The target is the DUF1330 domain-containing protein from Gammaproteobacteria bacterium.

Target sequence: MSAYLIMDITAHDQERYKLGNHLDVVPAIAARYRGRFRVRGGNMEVLEGSWRPQRLVMIEFPGMKDLLAFYHSEEYRPFRDIRQRSAESRILAVESLADS

Starting binder sequence: MSAREEFERKAAELYVELMKIVLEIDDMEKAAEKRLAERGGSEEEFKRLKARFRDIYKAAHSVVKKIVDTLKEIAKELEKQ

Co-folded model of the target and the binder:
Amino acid sequence: MSAYLIMDITAHDQERYKLGNHLDVVPAIAARYRGRFRVRGGNMEVLEGSWRPQRLVMIEFPGMKDLLAFYHSEEYRPFRDIRQRSAESRILAVESLADS
Amino acid sequence: MSAREEFERKAAELYVELMKIVLEIDDMEKAAEKRLAERGGSEEEFKRLKARFRDIYKAAHSVVKKIVDTLKEIAKELEKQ
Repeated sequence: MSAYLIMDITAHDQERYKLGNHLDVVPAIAARYRGRFRVRGGNMEVLEGSWRPQRLVMIEFPGMKDLLAFYHSEEYRPFRDIRQRSAESRILAVESLADS
Repeated sequence: MSAREEFERKAAELYVELMKIVLEIDDMEKAAEKRLAERGGSEEEFKRLKARFRDIYKAAHSVVKKIVDTLKEIAKELEKQ
């Protein structure tokens, strides 16, 4: 089963946030864990409800093990830390439908 | 692993180290703000302190961007070979 890292990010310090997100390096780190960005701040249309995200990121991994290894990796840690200091985030990991 | 893939991996490792330096500067700002608060610093003093650190962050952003952009250009040149 694939797993999706879904991140709802509201940056309150754009300068610091851009340092942790501006570069292609984070995608390169994710790729080492076989992660692939599928959404990275794309346009959104709110269709129902009061949820009004400012920025969504979605990264697809081959499985939850790969996703968690990326998220907790030493390579990703400095980028995770600066994001946490520069933005409010709501983040979850979710598995895809089971393969037949 | 190809030479291109190894170069890109090393470049990412270098960027990780640069981000650690940025985090240390952020920790220094927090420590400076704490010390100013302990001595009863004025609102104007806090604003001035934050502005000075903002200048440091802007400089750090510029340097990091230049390094990473240049490394990306080099990686592309290696791929053409």

Every structure and every outcome below is computed by a model that scores predicted interfaces; nothing here is measured.

Problem: The first design makes one swap in the starting binder, E13R, on helix 1. It turns an acid into a base. What does reversing this charge do to the predicted binding?

Solution: Very little: the swap is predicted to be tolerated, ranking level with the parent sequence, which stays unchanged. Neither E13 nor R13 holds a steady contact with the target, so a small effect is unsurprising. Nearby, the binder's Y15 loses a side-chain hydrogen bond to the backbone of the target's L19, while the binder's M19 shifts its packing towards the target's G20, L23 and P78.

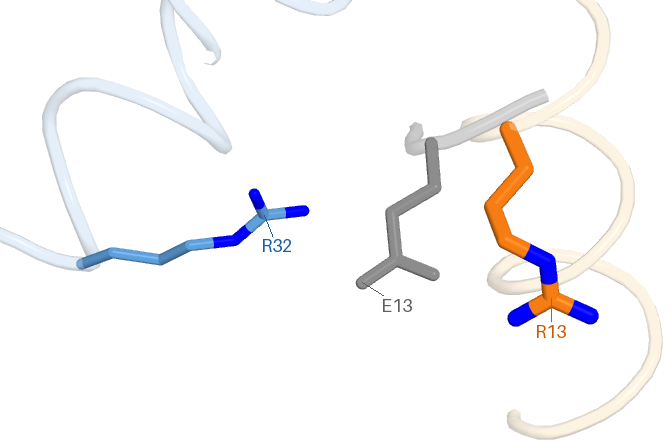
Close-up of E13R near the target's R32, with the old side chain in gray, the new one in orange and the target's residues in blue. The close-ups each come from a single predicted structure, whose polar contacts are dashed; the discussion ignores those that don't recur across predictions.

Problem: Two swaps go into helix 1 of the same parent sequence: M19F and L23Y. Both put an aromatic ring where a flexible, greasy side chain was. Is there room for them?

Solution: The pair ranks worse, so neither swap is kept. In the parent sequence, M19 packs against the target's L19, F79 and I82, and L23 against its P78, D81, I82 and R85. The model cannot place either new ring with confidence, so the contacts don't explain the loss. The rings may simply be the wrong size or shape here, but this design cannot say which one does the harm.

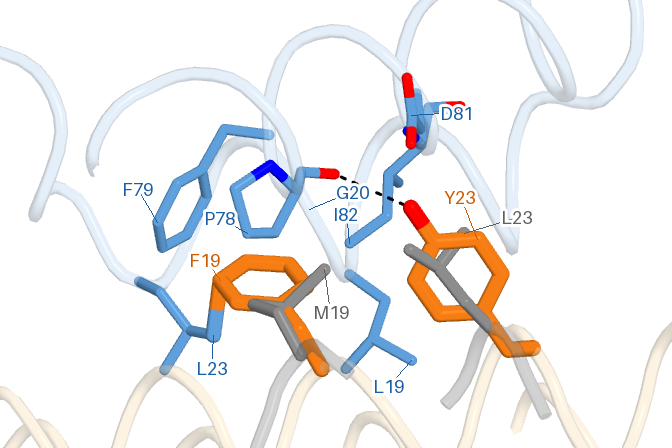
Close-up of M19F and L23Y near the target's L19, G20, L23, P78, F79, D81 and I82.

Problem: The next design pairs A12L on helix 1 with K65R on helix 2. One swap enlarges a small apolar side chain; the other exchanges one base for another. What does the pair do?

Solution: It is predicted to stabilize the complex, and both swaps carry forward into a new parent sequence. A12 only grazes the target's V25, whereas L12 packs against V25, A28, I29 and the carbon chain of R32. At position 65, lysine and arginine both lie against the target's H22. The larger greasy surface at 12 is the likelier source of the gain, though the two swaps are never separated.

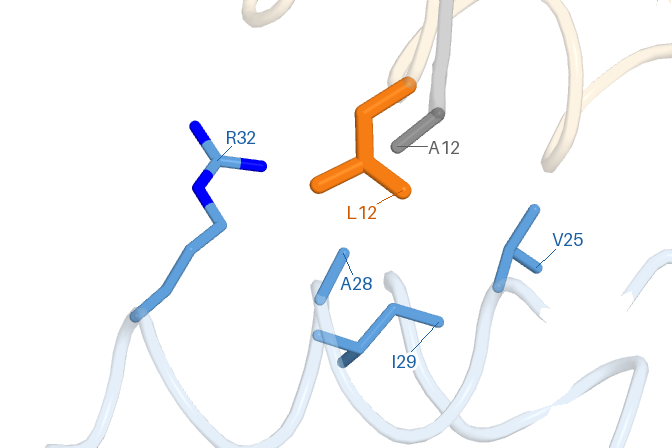
Close-up of A12L near the target's V25, A28, I29 and R32.

Problem: On helix 2, V64Q replaces a greasy side chain with a polar one of greater length. Does the interface notice?

Solution: Hardly. The design ranks about level with the parent sequence, and V64 stays. The valine's packing on the target's L23 gives way to a faint touch on its L19. Elsewhere, the binder's Y15 picks up contacts with the target's H22 and F79, which may offset what is lost at 64.

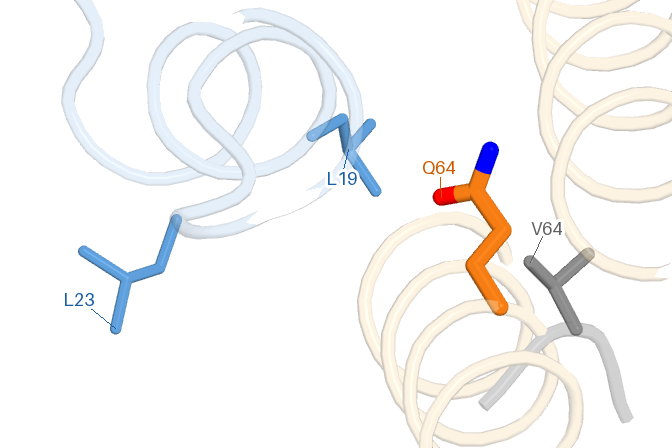
Close-up of V64Q near the target's L19 and L23.

Problem: L23Y returns, this time alone, in the parent sequence that now carries L12 and R65. How does tyrosine fare on helix 1 without a second swap beside it?

Solution: It is predicted to be badly damaging, ranking far worse, and L23 remains. The leucine packs against the target's P78, D81, I82 and R85; the tyrosine has no placement the model trusts. A bulkier ring with a polar hydroxyl probably suits this greasy contact poorly. Since this swap stands alone, the loss belongs to it, at least in this parent sequence.

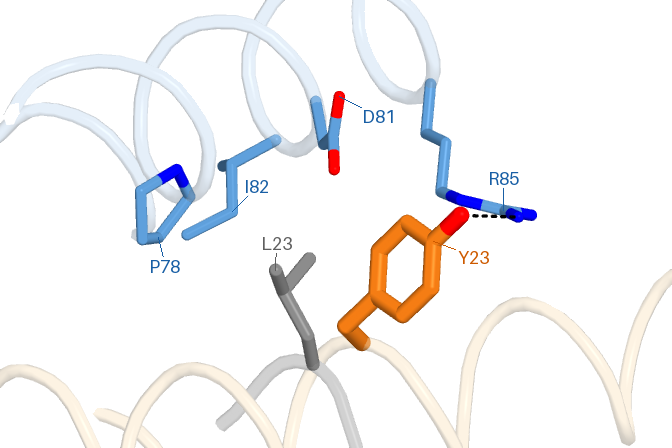
Close-up of L23Y near the target's P78, D81, I82 and R85.

Problem: D27E, on helix 1, keeps the negative charge and adds one carbon to the side chain. Is charge all that matters at this position?

Solution: Apparently not: the swap is predicted to destabilize the complex, and D27 is retained. The aspartate forms a salt bridge with the target's R85, but the glutamate finds no steady partner. The likely lesson is that side-chain length matters here as well as charge. The binder's Y57 also loses a hydrogen bond to the target's R16, so the damage may not be purely local.

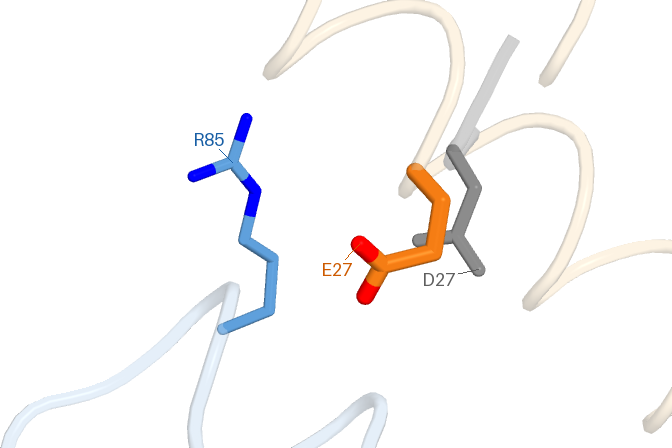
Close-up of D27E near the target's R85.

Problem: Two more helix 1 swaps arrive together. V16A trims a greasy side chain, and K30L trades a positive charge for a greasy one. What is the combined effect?

Solution: The design ranks worse, and the parent sequence keeps V16 and K30. V16 packs on the target's E75 and P78, while the smaller A16 touches F79 instead. K30 sits near the target's R85, a like charge, yet L30 gains no steady contact in exchange. Lost apolar surface at 16 is a plausible cause, but the pair leaves the blame unassigned.

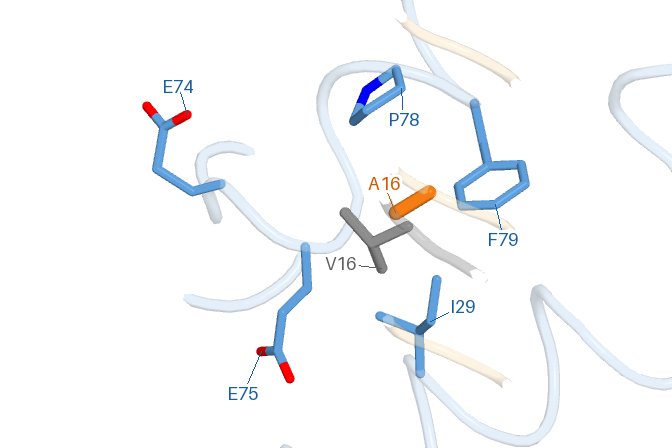
Close-up of V16A near the target's I29, E74, E75, P78 and F79.

Problem: Y15L and D26M both make helix 1 greasier, the first by removing an aromatic ring, the second by removing a negative charge. Can the interface afford them?

Solution: Yes: the pair is predicted to be advantageous, and both swaps enter the parent sequence. L15 keeps the tyrosine's packing on the target's V25. D26 gives up salt bridges with the target's R16 and R85, but M26 packs along those same two side chains and adds I82. Apolar contact may be worth more than the extra charge pairing at 26, though the benefit cannot be divided between the swaps.

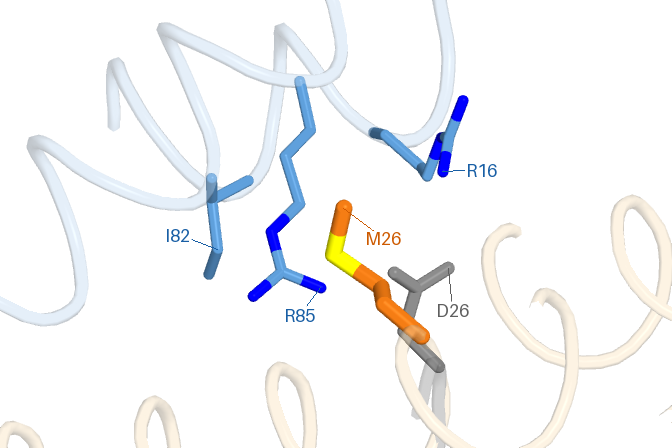
Close-up of D26M near the target's R16, I82 and R85.

Problem: On helix 2, Y57R and K58R set two arginines side by side. The target has both an acid, E15, and a base, R16, in this area. Which influence prevails?

Solution: The pair is predicted to be damaging, so Y57 and K58 stay. Both arginines form salt bridges with the target's E15, and R57 also packs on its L19. However, R57 now sits close to R16, where like charges repel, and the aromatic ring is gone. Those costs may outweigh the new bridges, although the two swaps are not tested apart.

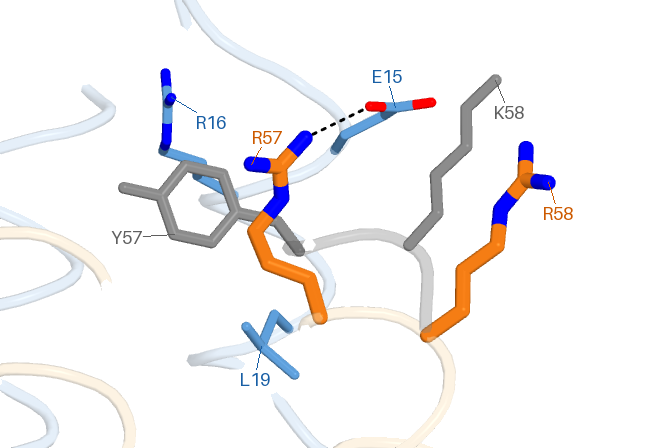
Close-up of Y57R and K58R near the target's E15, R16 and L19.

Problem: K20M on helix 1 removes a positive charge, and K58E on helix 2 reverses one. How does the model judge them together?

Solution: It ranks them worse, and neither is carried forward. M20 keeps the lysine's packing on the target's P78 and escapes the like charge of R77, which looks harmless. E58, by contrast, still packs on the target's E15 but is now an acid beside an acid. That repulsion is the more natural suspect, without being proven.

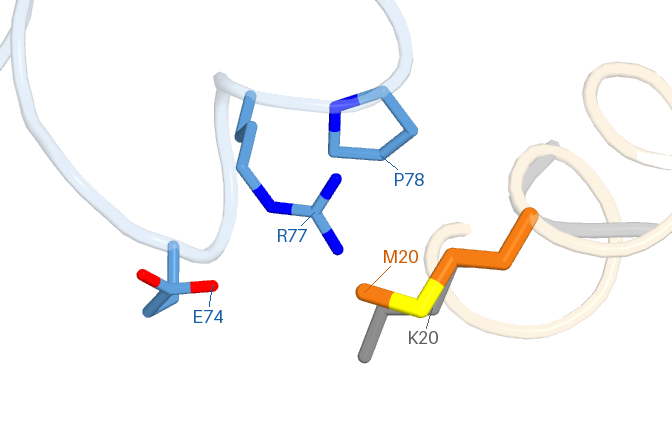
Close-up of K20M near the target's E74, R77 and P78.

Problem: L12I reshapes a greasy side chain without changing its size, and D27A removes a charge. Both lie on helix 1. What follows?

Solution: The design is predicted to destabilize the complex, and L12 and D27 remain. I12 packs on the same target residues as the leucine: A28, I29 and R32. A27, however, has no steady contact, and the salt bridge with the target's R85 disappears. The missing bridge is the clearer change, and D27E suffers the same loss, but the isoleucine cannot be fully cleared.

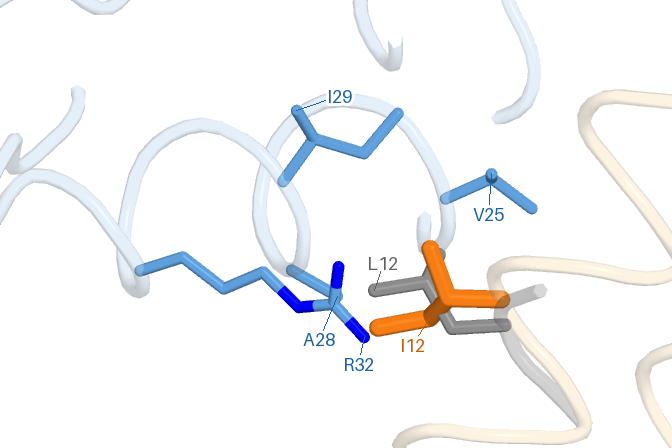
Close-up of L12I near the target's V25, A28, I29 and R32.

Problem: K30E, a single swap on helix 1, reverses the charge at a position where the lysine currently has no steady contact. Does an acid do any better?

Solution: Far better: the swap is predicted to stabilize the complex strongly, and E30 joins the parent sequence. It forms salt bridges with the target's R16 and R85. An acid facing two bases is a simple and likely explanation, and because the swap stands alone, the gain is its own.

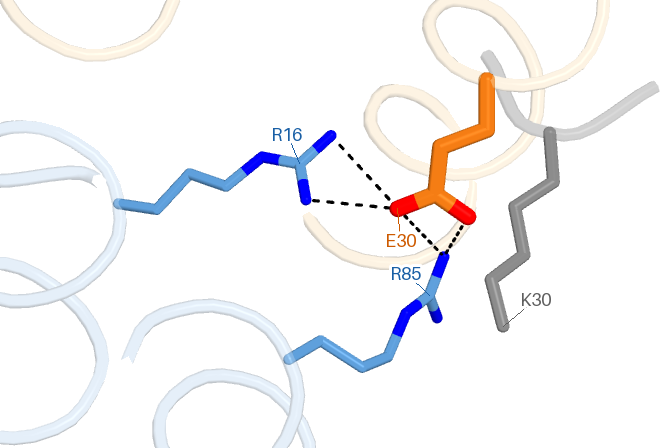
Close-up of K30E near the target's R16 and R85.

Problem: Also on helix 1, E29Q neutralizes an acid while R35I turns a base into a greasy side chain. Do these charges matter?

Solution: Not visibly. The pair is predicted to be tolerated, ranking about the same, and the parent sequence keeps E29 and R35. E29 bridges to the target's R16 but also lies near its D13, a like charge; Q29 only brushes R16. Losing an attraction and a repulsion together may roughly cancel. Position 35 has no steady contact with either residue.

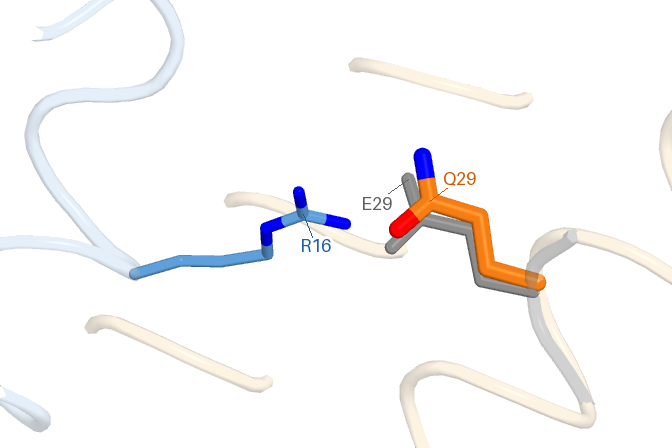
Close-up of E29Q near the target's R16.

Problem: L23V on helix 1 shortens a greasy side chain, and V64Q on helix 2 is tried again alongside it. Is the shorter side chain enough?

Solution: The design ranks worse, so L23 and V64 stay. V23 still packs on the target's P78 and I82 but no longer reaches D81. Q64 keeps its packing on H22 and adds a side-chain hydrogen bond to the backbone of L19. With V64Q alone tolerated in an earlier parent sequence, the lost bulk at 23 is the likelier cause, though not an isolated one.

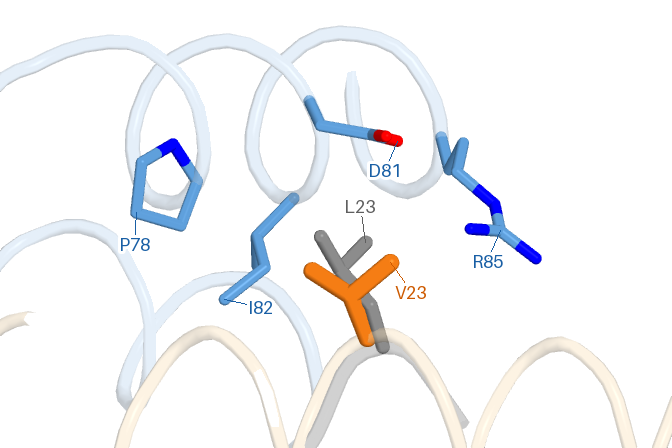
Close-up of L23V near the target's P78, D81, I82 and R85.

Problem: M19R puts a positive charge on helix 1, and H61M puts a flexible, greasy side chain on helix 2. Can the surface accept both?

Solution: No: the pair ranks far worse, and M19 and H61 are kept. M61 holds the histidine's contacts with the target's K18 and L19 and adds H22. R19 gains a side-chain hydrogen bond to the backbone of L19, yet gives up packing on L19 and P78. A charge among greasy neighbors is probably the costly part, but the swaps are tested only together.

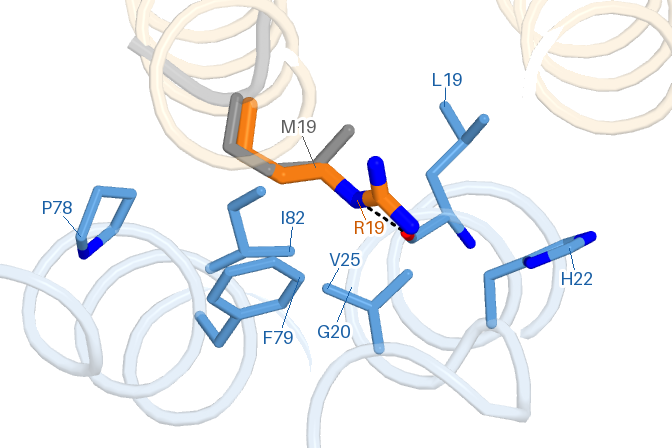
Close-up of M19R near the target's L19, G20, H22, V25, P78, F79 and I82.

Problem: E30P places a proline within helix 1, while K50M changes a helix 2 residue that has no steady target contact. What does the model predict?

Solution: The pair is predicted to be severely damaging, and the parent sequence is unchanged. P30 loses the salt bridges with the target's R16 and R85, and proline generally disrupts a helix. Several contacts elsewhere on helix 1 disappear too, which fits that view. M50 touches nothing steadily, so position 30 is the stronger suspect.

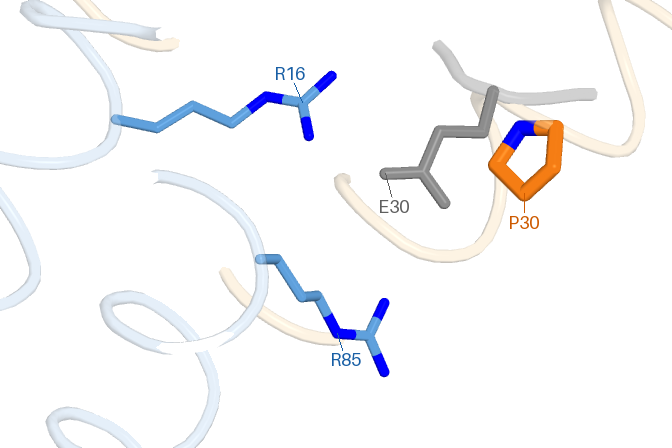
Close-up of E30P near the target's R16 and R85.

Problem: D27W replaces a small acid on helix 1 with a large aromatic ring. Can packing stand in for charge?

Solution: Not here: the swap is predicted to be damaging, and D27 stays. W27 does pack on the target's R85, but the salt bridge is gone, and the binder's V22 and M26 lose contacts nearby. The ring's bulk may be disturbing its neighbors.

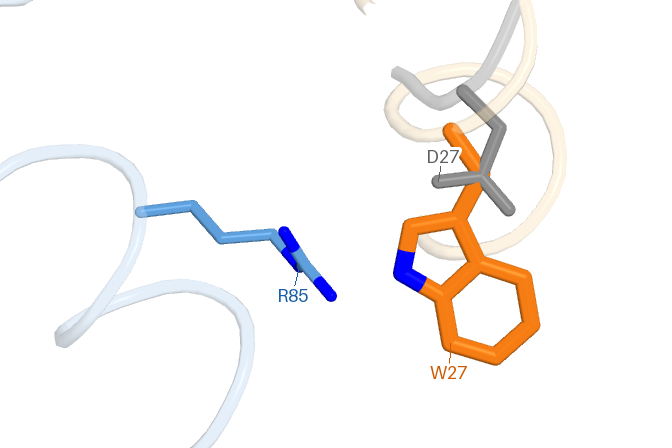
Close-up of D27W near the target's R85.

The best design overall is therefore the parent sequence that carries A12L, K65R, Y15L, D26M and K30E. It is predicted to rank far better than the starting binder.

Final binder sequence: MSAREEFERKALELLVELMKIVLEIMDMEEAAEKRLAERGGSEEEFKRLKARFRDIYKAAHSVVRKIVDTLKEIAKELEKQ

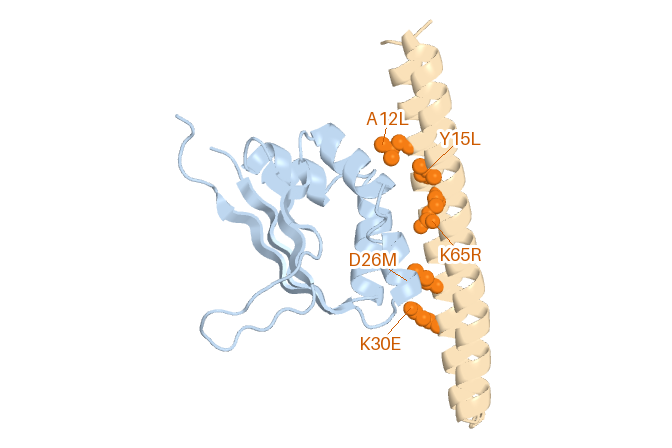
The whole final complex, with the target in pale blue, the binder in pale orange and the side chains that differ from the start as orange spheres.

What does this target want from a binder? The predictions favor a greasy stripe along helix 1. L12 covers the target's I29 and R32, L15 meets V25, and M19 and L23 pack around P78 and I82. At 23, leucine is preferred to tyrosine, and probably to valine. At 19, methionine outranks the designs with phenylalanine or arginine, though both came with partners. V16 also seems worth keeping, with the same reservation.

Beside that stripe, the predictions favor acids facing the target's R16 and R85. E30 has the clearest support. D27 looks particular: glutamate and tryptophan each rank worse alone, as does alanine alongside L12I. Acid is not needed everywhere, since M26 sits in a better-ranked design and E29 appears replaceable.

Helix 2 gives softer lessons. Keeping Y57 and K58 near the target's E15 and R16 is favored over the paired changes tried, while position 64 accepts glutamine when changed alone. The things to avoid are rings at 23, a proline at 30 and, more tentatively, a positive charge at 19 or an acid facing E15.